# A nanobody against a carrier domain-containing protein

The target is a carrier domain-containing protein from Alphaproteobacteria.

Target sequence: MLPVEPVENNNNMIDTIRRLLAQNGKLHAPIEKISNSADLYDAGLTPFAAIRVMLALEEAFDVEFPPEMLRRQSFSSIDAISACLAQATPIAKLRRAA

Starting nanobody: QVQLVESGGGLVQPGGSLRLSCAASGFTFSDYDMYWVRQAPGKGPEWLSHMFANIDLTKYTDSVKGRFTISRDNAKNTLYLQMNSLKPDDTAVYYCVAGELFSDDFRYWGQGTQVTVSS

Structure prediction before any mutation:
């Protein structure tokens, strides 16, 4: 028997990613006009803005992206960001392992 | 004529420490993100640490976090990796890599330095 898992991140993950991209990505178009599979660099994401988005995602989802995930492809679309978040290490887990 | 030259590898006992150095020349060192990558026999490359050029931020893969420390000295064009609490699983060739921010084009690699952790 398991308690009902809070599904906050599953239901809101894409909405949160979109909000953080709108706030930090300096994109050329409104986030509503950018599909989940659209190339974010074509939409105006610069490497420096990608760092800001990365930091915002780590804070919002309480995760740390490891070096192998900090690639151009990882931030190439909303779908790519979602996949990376699903594999990122929760900060709480890192602190307990210390 | 870009060069990255690693040094400081060798044989060390489990629990020991080593400090790797990577001397860089032929490019503006302070403008590049720097990485340490290792490759153990029969395995693919493992990206250990990332030091960003333009912000005070470093990242580590989980297997070395808390044990390894990346640092750079821009005045000496040198990247360092301090490795503590070494384990046999850390045995590998260690490479220094320079690249552009959020790029899959890791154009500049050193020749590597061997680290062997064995009793």
């Amino acid at each position: 028997m398991l308690p009902v898992e809070p599904v906050e991140n599953n239901n809101n993950m894409i909405d949160t990613i979109r909000r953080l991209l709108a706030q930090n990505g300096k994109l050329h178009a409104p986030i509503e006009k950018i599909s989940n599979s659209a190339d974010l660099y074509d939409a105006g994401l610069t490497p420096f803005a990608a760092i800001r988005v990365m930091l915002a995602l780590e804070e919002a989802f309480d995760v740390e992206f490891p070096p192998e995930m900090l690639r151009r492809q990882s931030f190439s679309s909303i779908d790519a960001i979602s996949a990376c978040l699903a594999q990122a290490t929760p900060i709480a887990k890192l602190r307990r392992a210390a | 004529q870009v060069q990255l030259v690693e040094s400081g590898g060798g044989l060390v006992q489990p629990g020991g420490s080593l400090r790797l150095s990577c001397a860089a020349s032929g490019f503006t060192f302070s403008d590049y993100d720097m990485y340490w990558v290792r490759q153990a026999p029969g395995k693919g490359p493992e990206w250990l640490s990332h030091m960003f050029a333009n912000i005070d931020l470093t990242k580590y893969t989980d297997s070395v976090k808390g044990r390894f420390t990346i640092s750079r000295d821009n005045a000496k064009n040198t990247l360092y990796l301090q490795m503590n609490s070494l384990k046999p699983d850390d045995t590998a060739v260690y490479y220094c890599v320079a690249g552009e921010l959020f790029s899959d084009d890791f154009r500049y690699w050193g020749q590597g330095t061997q680290v062997t952790v064995s009793s």

Every structure and ranking described here was computed, not measured, so experiments might show something different.

## CDR2 and CDR3 against the target's helices

Step 1 tested K59Y in CDR2. In the starting design, the first reference, Lys59 lay against the target's Met54, Pro67 and Leu70 and formed a salt bridge with the target's Glu58. The mutation ranked worse than the reference, so Lys59 stayed. The model could not place the variant reliably, leaving its new contacts unknown. A likely reason is charge: tyrosine is large enough to cover nonpolar surface, but it is neutral and cannot pair with Glu58 as lysine does.

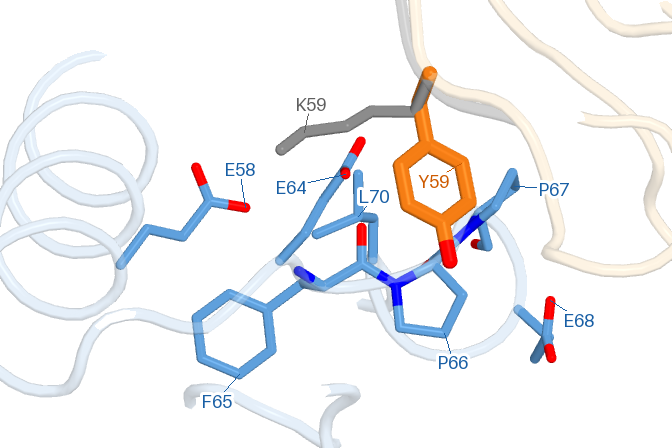
Close-up of K59Y laid onto the earlier design's pose, with the old side chain in gray, the new one in orange and target residues including Glu58, Pro67 and Leu70 in blue. Each close-up shows one of several predicted models, with close polar atoms joined by dashes; the discussion ignores those that don't recur across predictions.

Step 2 combined F52G/L57G in CDR2 with F102L/S103T in CDR3. Phe52 had covered the target's Ile51, Met54 and Leu70, and Phe102 had sat among Ala50, Ile51, Leu70 and Phe75. Leu57 made only slight contact with Met54 and Leu55, as Ser103 did with Arg72. Computed binding went down, and the reference was kept. No dependable pose came back for the variant. Glycine at 52 removes a whole aromatic side chain from a nonpolar patch, which may have contributed, but the four mutations cannot be separated.

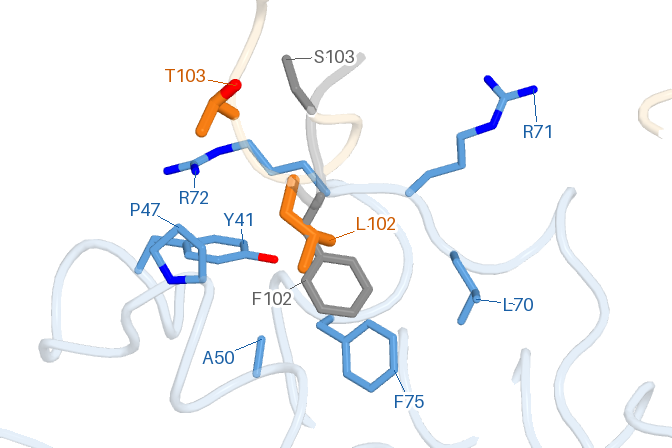
Close-up of F102L and S103T laid onto the earlier design's pose, with target residues including Ala50, Leu70, Arg72 and Phe75.

## CDR1, beside the interface

Step 3 made a single change, F29I in CDR1. Phe29 had no steady contact with the target. The result was a predicted gain, and F29I was carried into the new reference. Ile29 did not touch the target either. Elsewhere, the binder's Asn54 picked up contact with the target's Phe48, while Phe52 gave up its contacts with Ile51 and Leu70. These shifts do not explain the improvement.

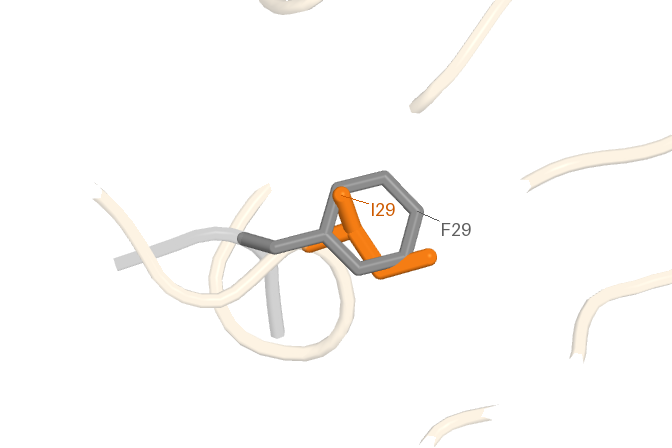
Close-up of F29I, where no target residue is close enough to be drawn.

## CDR3 and CDR2 changed together

Step 4 joined L57I in CDR2 to L101R/D104N/F106N in CDR3. Leu57 made slight contact with the target's Met54 and Leu55, Leu101 rested on Ile51, and Phe106 lay against Arg71. The side chain of Asp104 hydrogen-bonded to the backbone of the target's Arg72 and also lay against that residue. The variant ranked far worse, and none of its mutations was kept. Its pose was too uncertain to read contacts from. One plausible factor is charge, since the set added a positive residue and removed a negative one close to the target's arginines, though no single mutation can be blamed.

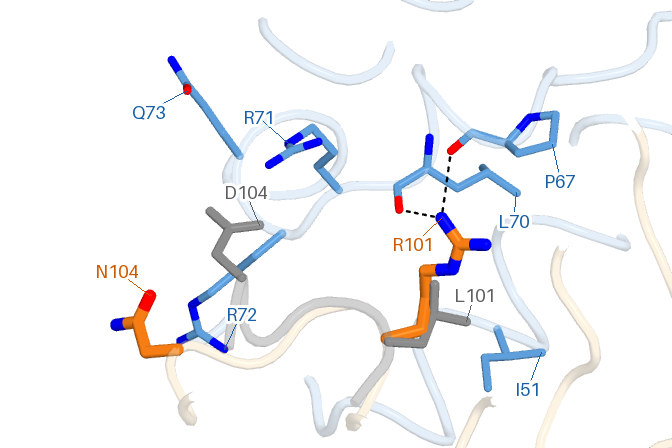
Close-up of L101R and D104N, with target residues including Ile51, Leu70, Arg71 and Arg72.

Step 5 brought in N54L/I55E in CDR2 and F102A/S103Q in CDR3. Asn54 had touched the target's Phe48, and Ile55 had brushed Ile51 and Leu55. Phe102 filled the space around Ala50, Ile51, Leu70 and Phe75, with its backbone hydrogen-bonded to Arg72, which Ser103 only grazed. The model returned a large predicted loss, and the reference stood. Again there was no reliable placement. Losing the aromatic ring at 102 and putting a negative charge at 55, beside nonpolar residues, both look unfavorable, but the step does not show which mattered more.

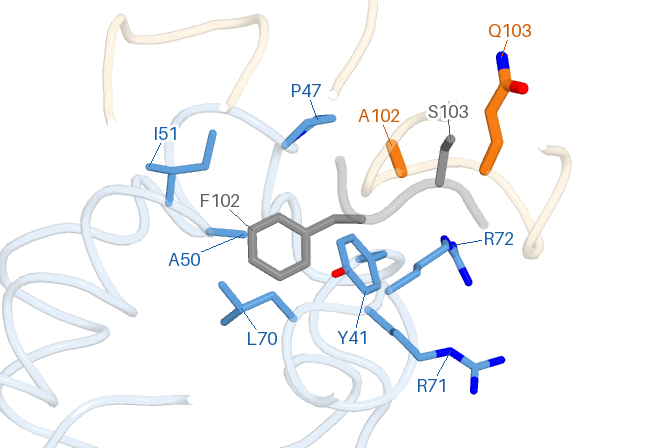
Close-up of F102A and S103Q, with target residues including Ala50, Ile51, Leu70 and Arg72.

## Position 59 in CDR2

Step 6 returned to Lys59 with K59E. In the current reference, Lys59 touched the target's Met54, Phe65, Pro67 and Leu70, kept its salt bridge with Glu58, and hydrogen-bonded through its side chain to the backbone of Phe65. Computed binding dropped sharply, and lysine was retained. The variant's contacts could not be resolved. The probable cause is repulsion, because the mutation sets a second negative charge near the target's Glu58.

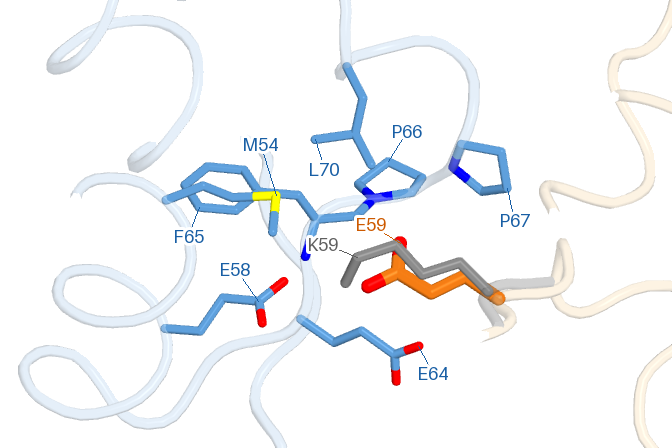
Close-up of K59E, with target residues including Met54, Glu58, Phe65 and Leu70.

Step 7 put a nonpolar side chain in the same place, K59I, against the same reference and the same lysine contacts. This too ranked far worse, and it was dropped. No trustworthy pose emerged. Isoleucine suits the neighboring nonpolar residues but has no charge for Glu58 and no polar group for the backbone of Phe65, so greasy contact alone was probably not enough here.

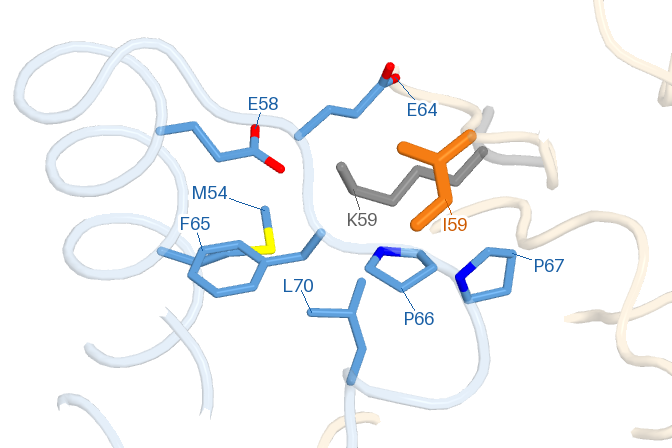
Close-up of K59I, with target residues including Met54, Glu58, Phe65 and Leu70.

## CDR1 and the CDR2 tip

Step 8 changed D31S in CDR1 along with A53G/N54G/T58A in CDR2. Of the four original residues, only Asn54 had a steady target contact, with Phe48. The combination brought a large predicted loss and was not adopted. The model was unsure of the pose. Glycine at 54 would remove the side chain that met Phe48, but that one contact may not account for so large a drop, and the other three mutations offer no clear explanation.

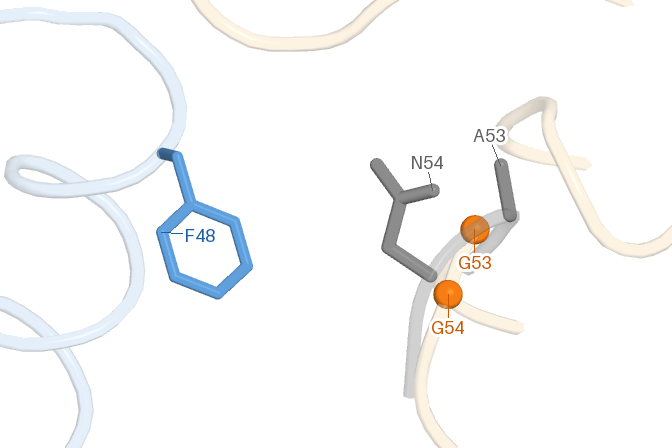
Close-up of N54G and A53G, with the target's Phe48.

## Positions 102 and 101 in CDR3

Step 9 isolated F102V. Phe102 was in contact with the target's Ala50, Ile51, Leu70 and Phe75, and its backbone hydrogen-bonded to Arg72. The variant ranked worse, so phenylalanine stayed. This time there was a readable pose: Val102 touched only Pro47, and the binder's Asn54 lost its contact with Phe48. Valine is smaller and has no aromatic ring, so it probably could not fill the same nonpolar space.

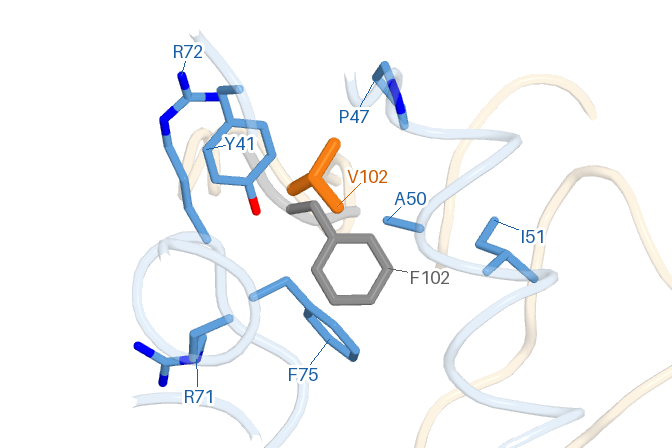
Close-up of F102V, with target residues including Pro47, Ala50, Ile51 and Phe75.

Step 10 tested the neighboring position alone with L101D. Leu101 had rested on the target's Ile51. Predicted binding fell, and the mutation was not carried forward. Asp101 still touched Ile51, and the binder's Phe52 regained Ile51 and Leu70, but Lys59 lost its hydrogen bond to the backbone of Phe65. A charged side chain against isoleucine is a poor match, which may outweigh the contacts regained by Phe52.

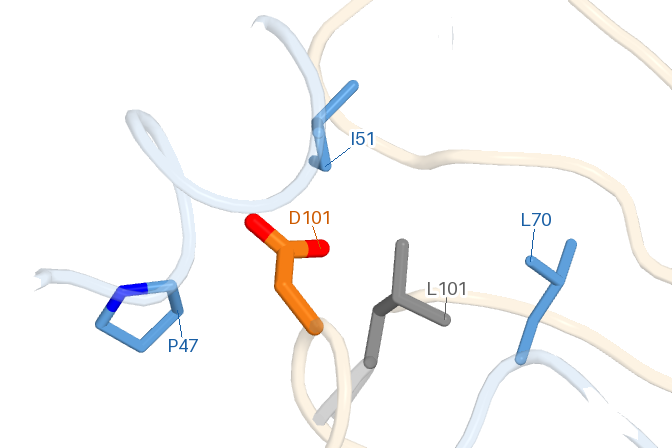
Close-up of L101D, with the target's Pro47, Ile51 and Leu70.

## The CDR2 tip with CDR3

Step 11 combined N54D in CDR2 with L101K/D104N/F106Y in CDR3. The residues replaced were Asn54 on the target's Phe48, Leu101 on Ile51, Asp104 with its side-chain hydrogen bond to the backbone of Arg72, and Phe106 against Arg71. The set ranked worse, leaving the reference unchanged. All four new side chains made only glancing contact with the target. Lys59 lost its hydrogen bond to the backbone of Phe65, and Thr61 lost one to Glu68. Meanwhile Phe52 regained Leu70, Ile55 settled on Ile51, and Phe102 reached Arg72. The weaker contacts at the mutated positions fit the result, but the share of each is unknown.

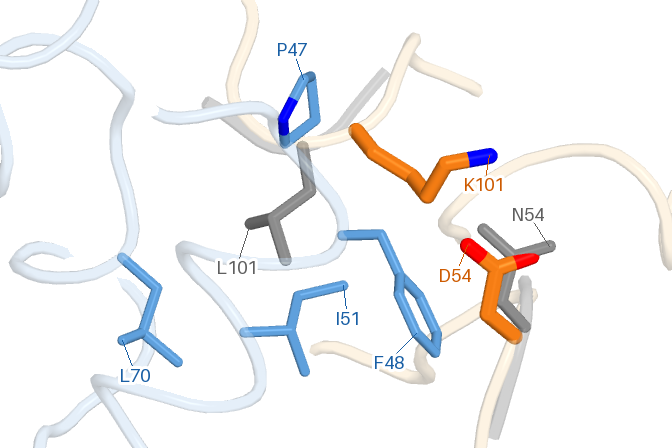
Close-up of L101K and N54D, with the target's Pro47, Phe48, Ile51 and Leu70.

Step 12 tried N54I/L101F/S103P/F106Y, replacing the same contacts at 54, 101 and 106, plus Ser103, which grazed the target's Arg72. Predicted binding was essentially unchanged, and the reference was kept. Ile54 touched both Phe48 and Ile51, and Phe101 reached Ala50, Ile51 and Leu70. Pro103 still only skimmed Arg72, while Tyr106 had no steady contact. Phe102 exchanged Ile51 for Arg72. The added nonpolar contact at 54 and 101 may have been offset by what was lost elsewhere.

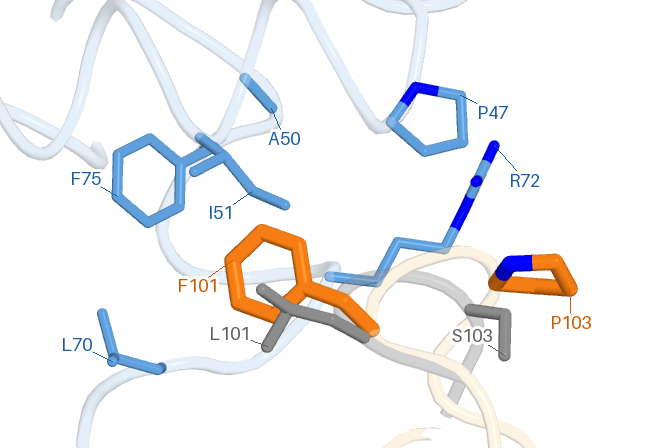
Close-up of L101F and S103P, with target residues including Ala50, Ile51, Leu70 and Arg72.

Step 13 placed N54V in CDR2 with L101P/S103E/D105E in CDR3. The old contacts at 54, 101 and 103 were those just described, and Asp105 had no steady contact. This was a large predicted gain, and all four mutations joined F29I in the new reference. Val54 kept Phe48. Pro101 gave up Ile51 but formed a backbone-to-backbone hydrogen bond with the target's Arg72. Glu103 touched Pro47 and made a salt bridge with Arg72, while Glu105 stayed clear of the target. Phe52 and Ile55 both gained Ile51, Phe102 gained Pro47, and Thr61 lost its hydrogen bond to Glu68. The new pairing of opposite charges at 103 is a likely contributor, but the mutations were not tested separately.

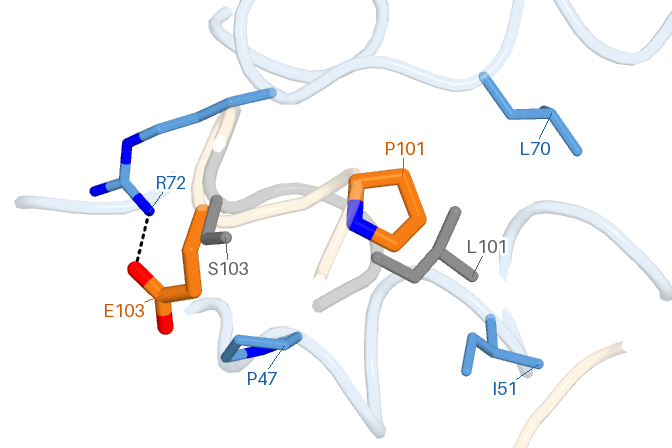
Close-up of L101P and S103E, with the target's Pro47, Ile51, Leu70 and Arg72.

## The far side of CDR3: positions 106 and 104

Step 14 took F106Y by itself. Phe106 lay against the target's Arg71. The mutation ranked worse, and phenylalanine was retained. Tyr106 had no steady contact. Pro101 moved onto Ile51 but lost its backbone hydrogen bond with Arg72, Asp62 lost its hydrogen bond to Thr89, and Phe102 lost Pro47. The added hydroxyl makes the side chain more polar, which may suit this spot less well.

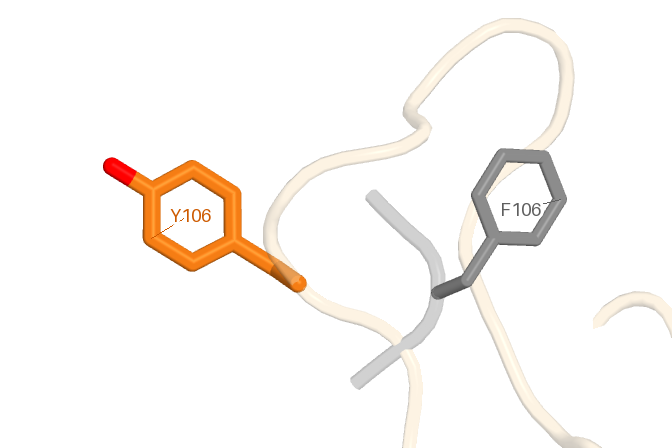
Close-up of F106Y, with the old binder laid onto the new pose and no target residue close enough to be drawn.

Step 15 examined D104W. The side chain of Asp104 hydrogen-bonded to the backbone of the target's Arg72 and lay against that residue. The result was a predicted loss, so aspartate stayed. Trp104 instead covered Pro67, Glu68 and Arg71. Around it, the binder's Trp47 moved from Glu68 to Pro67, His50 lost Pro67, and Phe52 lost Met54. Ile55 gained Phe48, but Asp62 came close to the like-charged Glu64. Tryptophan offers more surface but no negative charge to set beside the arginines, which may be why the exchange did not pay.

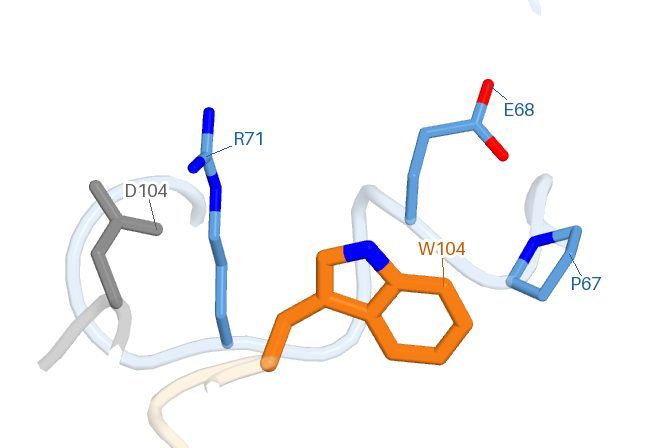
Close-up of D104W, with the old binder laid onto the new pose and the target's Pro67, Glu68 and Arg71.

## Ile55 and its neighbors

Step 16 combined I55S/K59E in CDR2 with F102E/F106S in CDR3. Ile55 rested on the target's Ile51, Lys59 held Glu58 and the backbone of Phe65, and Phe106 met Arg71. Phe102 touched Pro47, Ala50, Ile51, Leu70, Arg71 and Phe75. The variant ranked far worse, and nothing was carried forward. No dependable pose was found. Three nonpolar side chains became polar or charged and a lysine became acidic, a poor fit for these surroundings, though the damage cannot be divided among them.

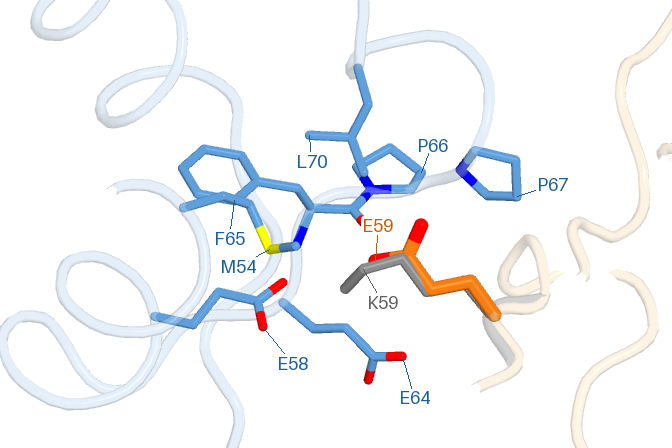
Close-up of K59E laid onto the earlier design's pose, with target residues including Met54, Glu58, Phe65 and Leu70.

Step 17 changed only Ile55, as I55T, where isoleucine sat on the target's Ile51. Computed binding went down by a wide margin, and isoleucine was kept. The variant's pose was not reliable. Threonine is similar in shape but smaller and more polar, so it probably gives Ile51 a weaker nonpolar partner.

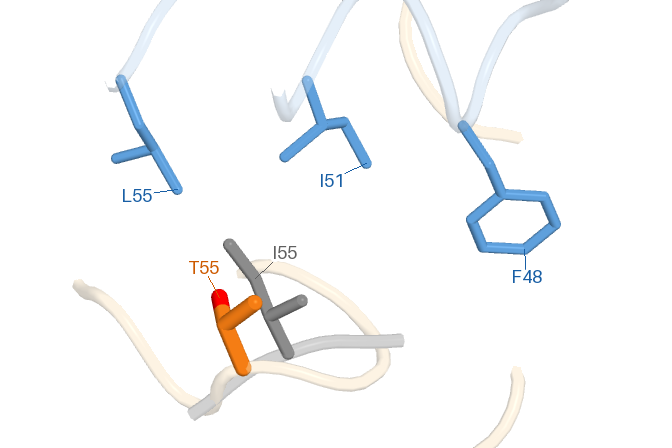
Close-up of I55T, with the target's Phe48, Ile51 and Leu55.

The best design overall was therefore the reference set in step 13, carrying F29I/N54V/L101P/S103E/D105E. It ranked far better than the starting nanobody, with a confident predicted interface.

Final nanobody: QVQLVESGGGLVQPGGSLRLSCAASGFTISDYDMYWVRQAPGKGPEWLSHMFAVIDLTKYTDSVKGRFTISRDNAKNTLYLQMNSLKPDDTAVYYCVAGEPFEDEFRYWGQGTQVTVSS

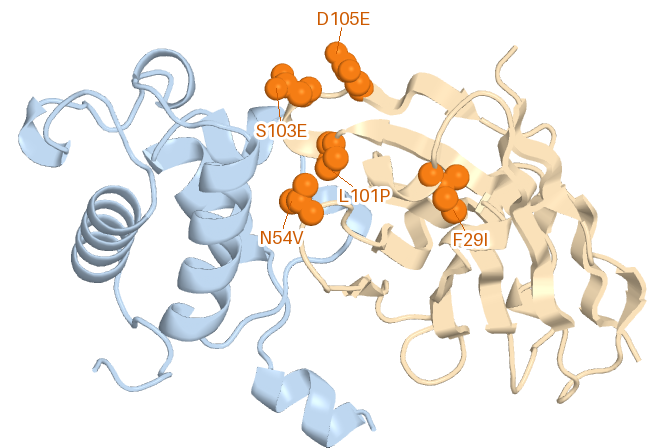
The whole final complex, with the target in pale blue, the binder in pale orange and the side chains that differ from the start as orange spheres.

## What this target wants from a binder

The predictions favor a nonpolar core edged with well-placed charges. Position 102 needs phenylalanine to fill the space around the target's Ala50, Ile51, Leu70 and Phe75: valine alone lost, and sets containing leucine, alanine or glutamate lost too. Position 55 needs isoleucine against Ile51, as even threonine cost a great deal. Phe52 covers the same patch, but was tested only as glycine within a set.

Position 59 needs lysine, whose positive charge meets Glu58 while its chain lies along nonpolar neighbors. Tyrosine, isoleucine and glutamate all failed there. Near the target's Arg71 and Arg72, acidic side chains look useful. Asp104 is worth keeping, and Glu103 is promising, though its benefit was seen only alongside other mutations. Phe106 is the safer choice over tyrosine.

Valine at 54 and proline at 101 belong to the best set, but neither was isolated. Aspartate at 101 is best avoided. F29I helped by itself for reasons the contacts do not reveal. Above all, the predictions argue against acidic residues at 59 and against polar or shrunken replacements in the core.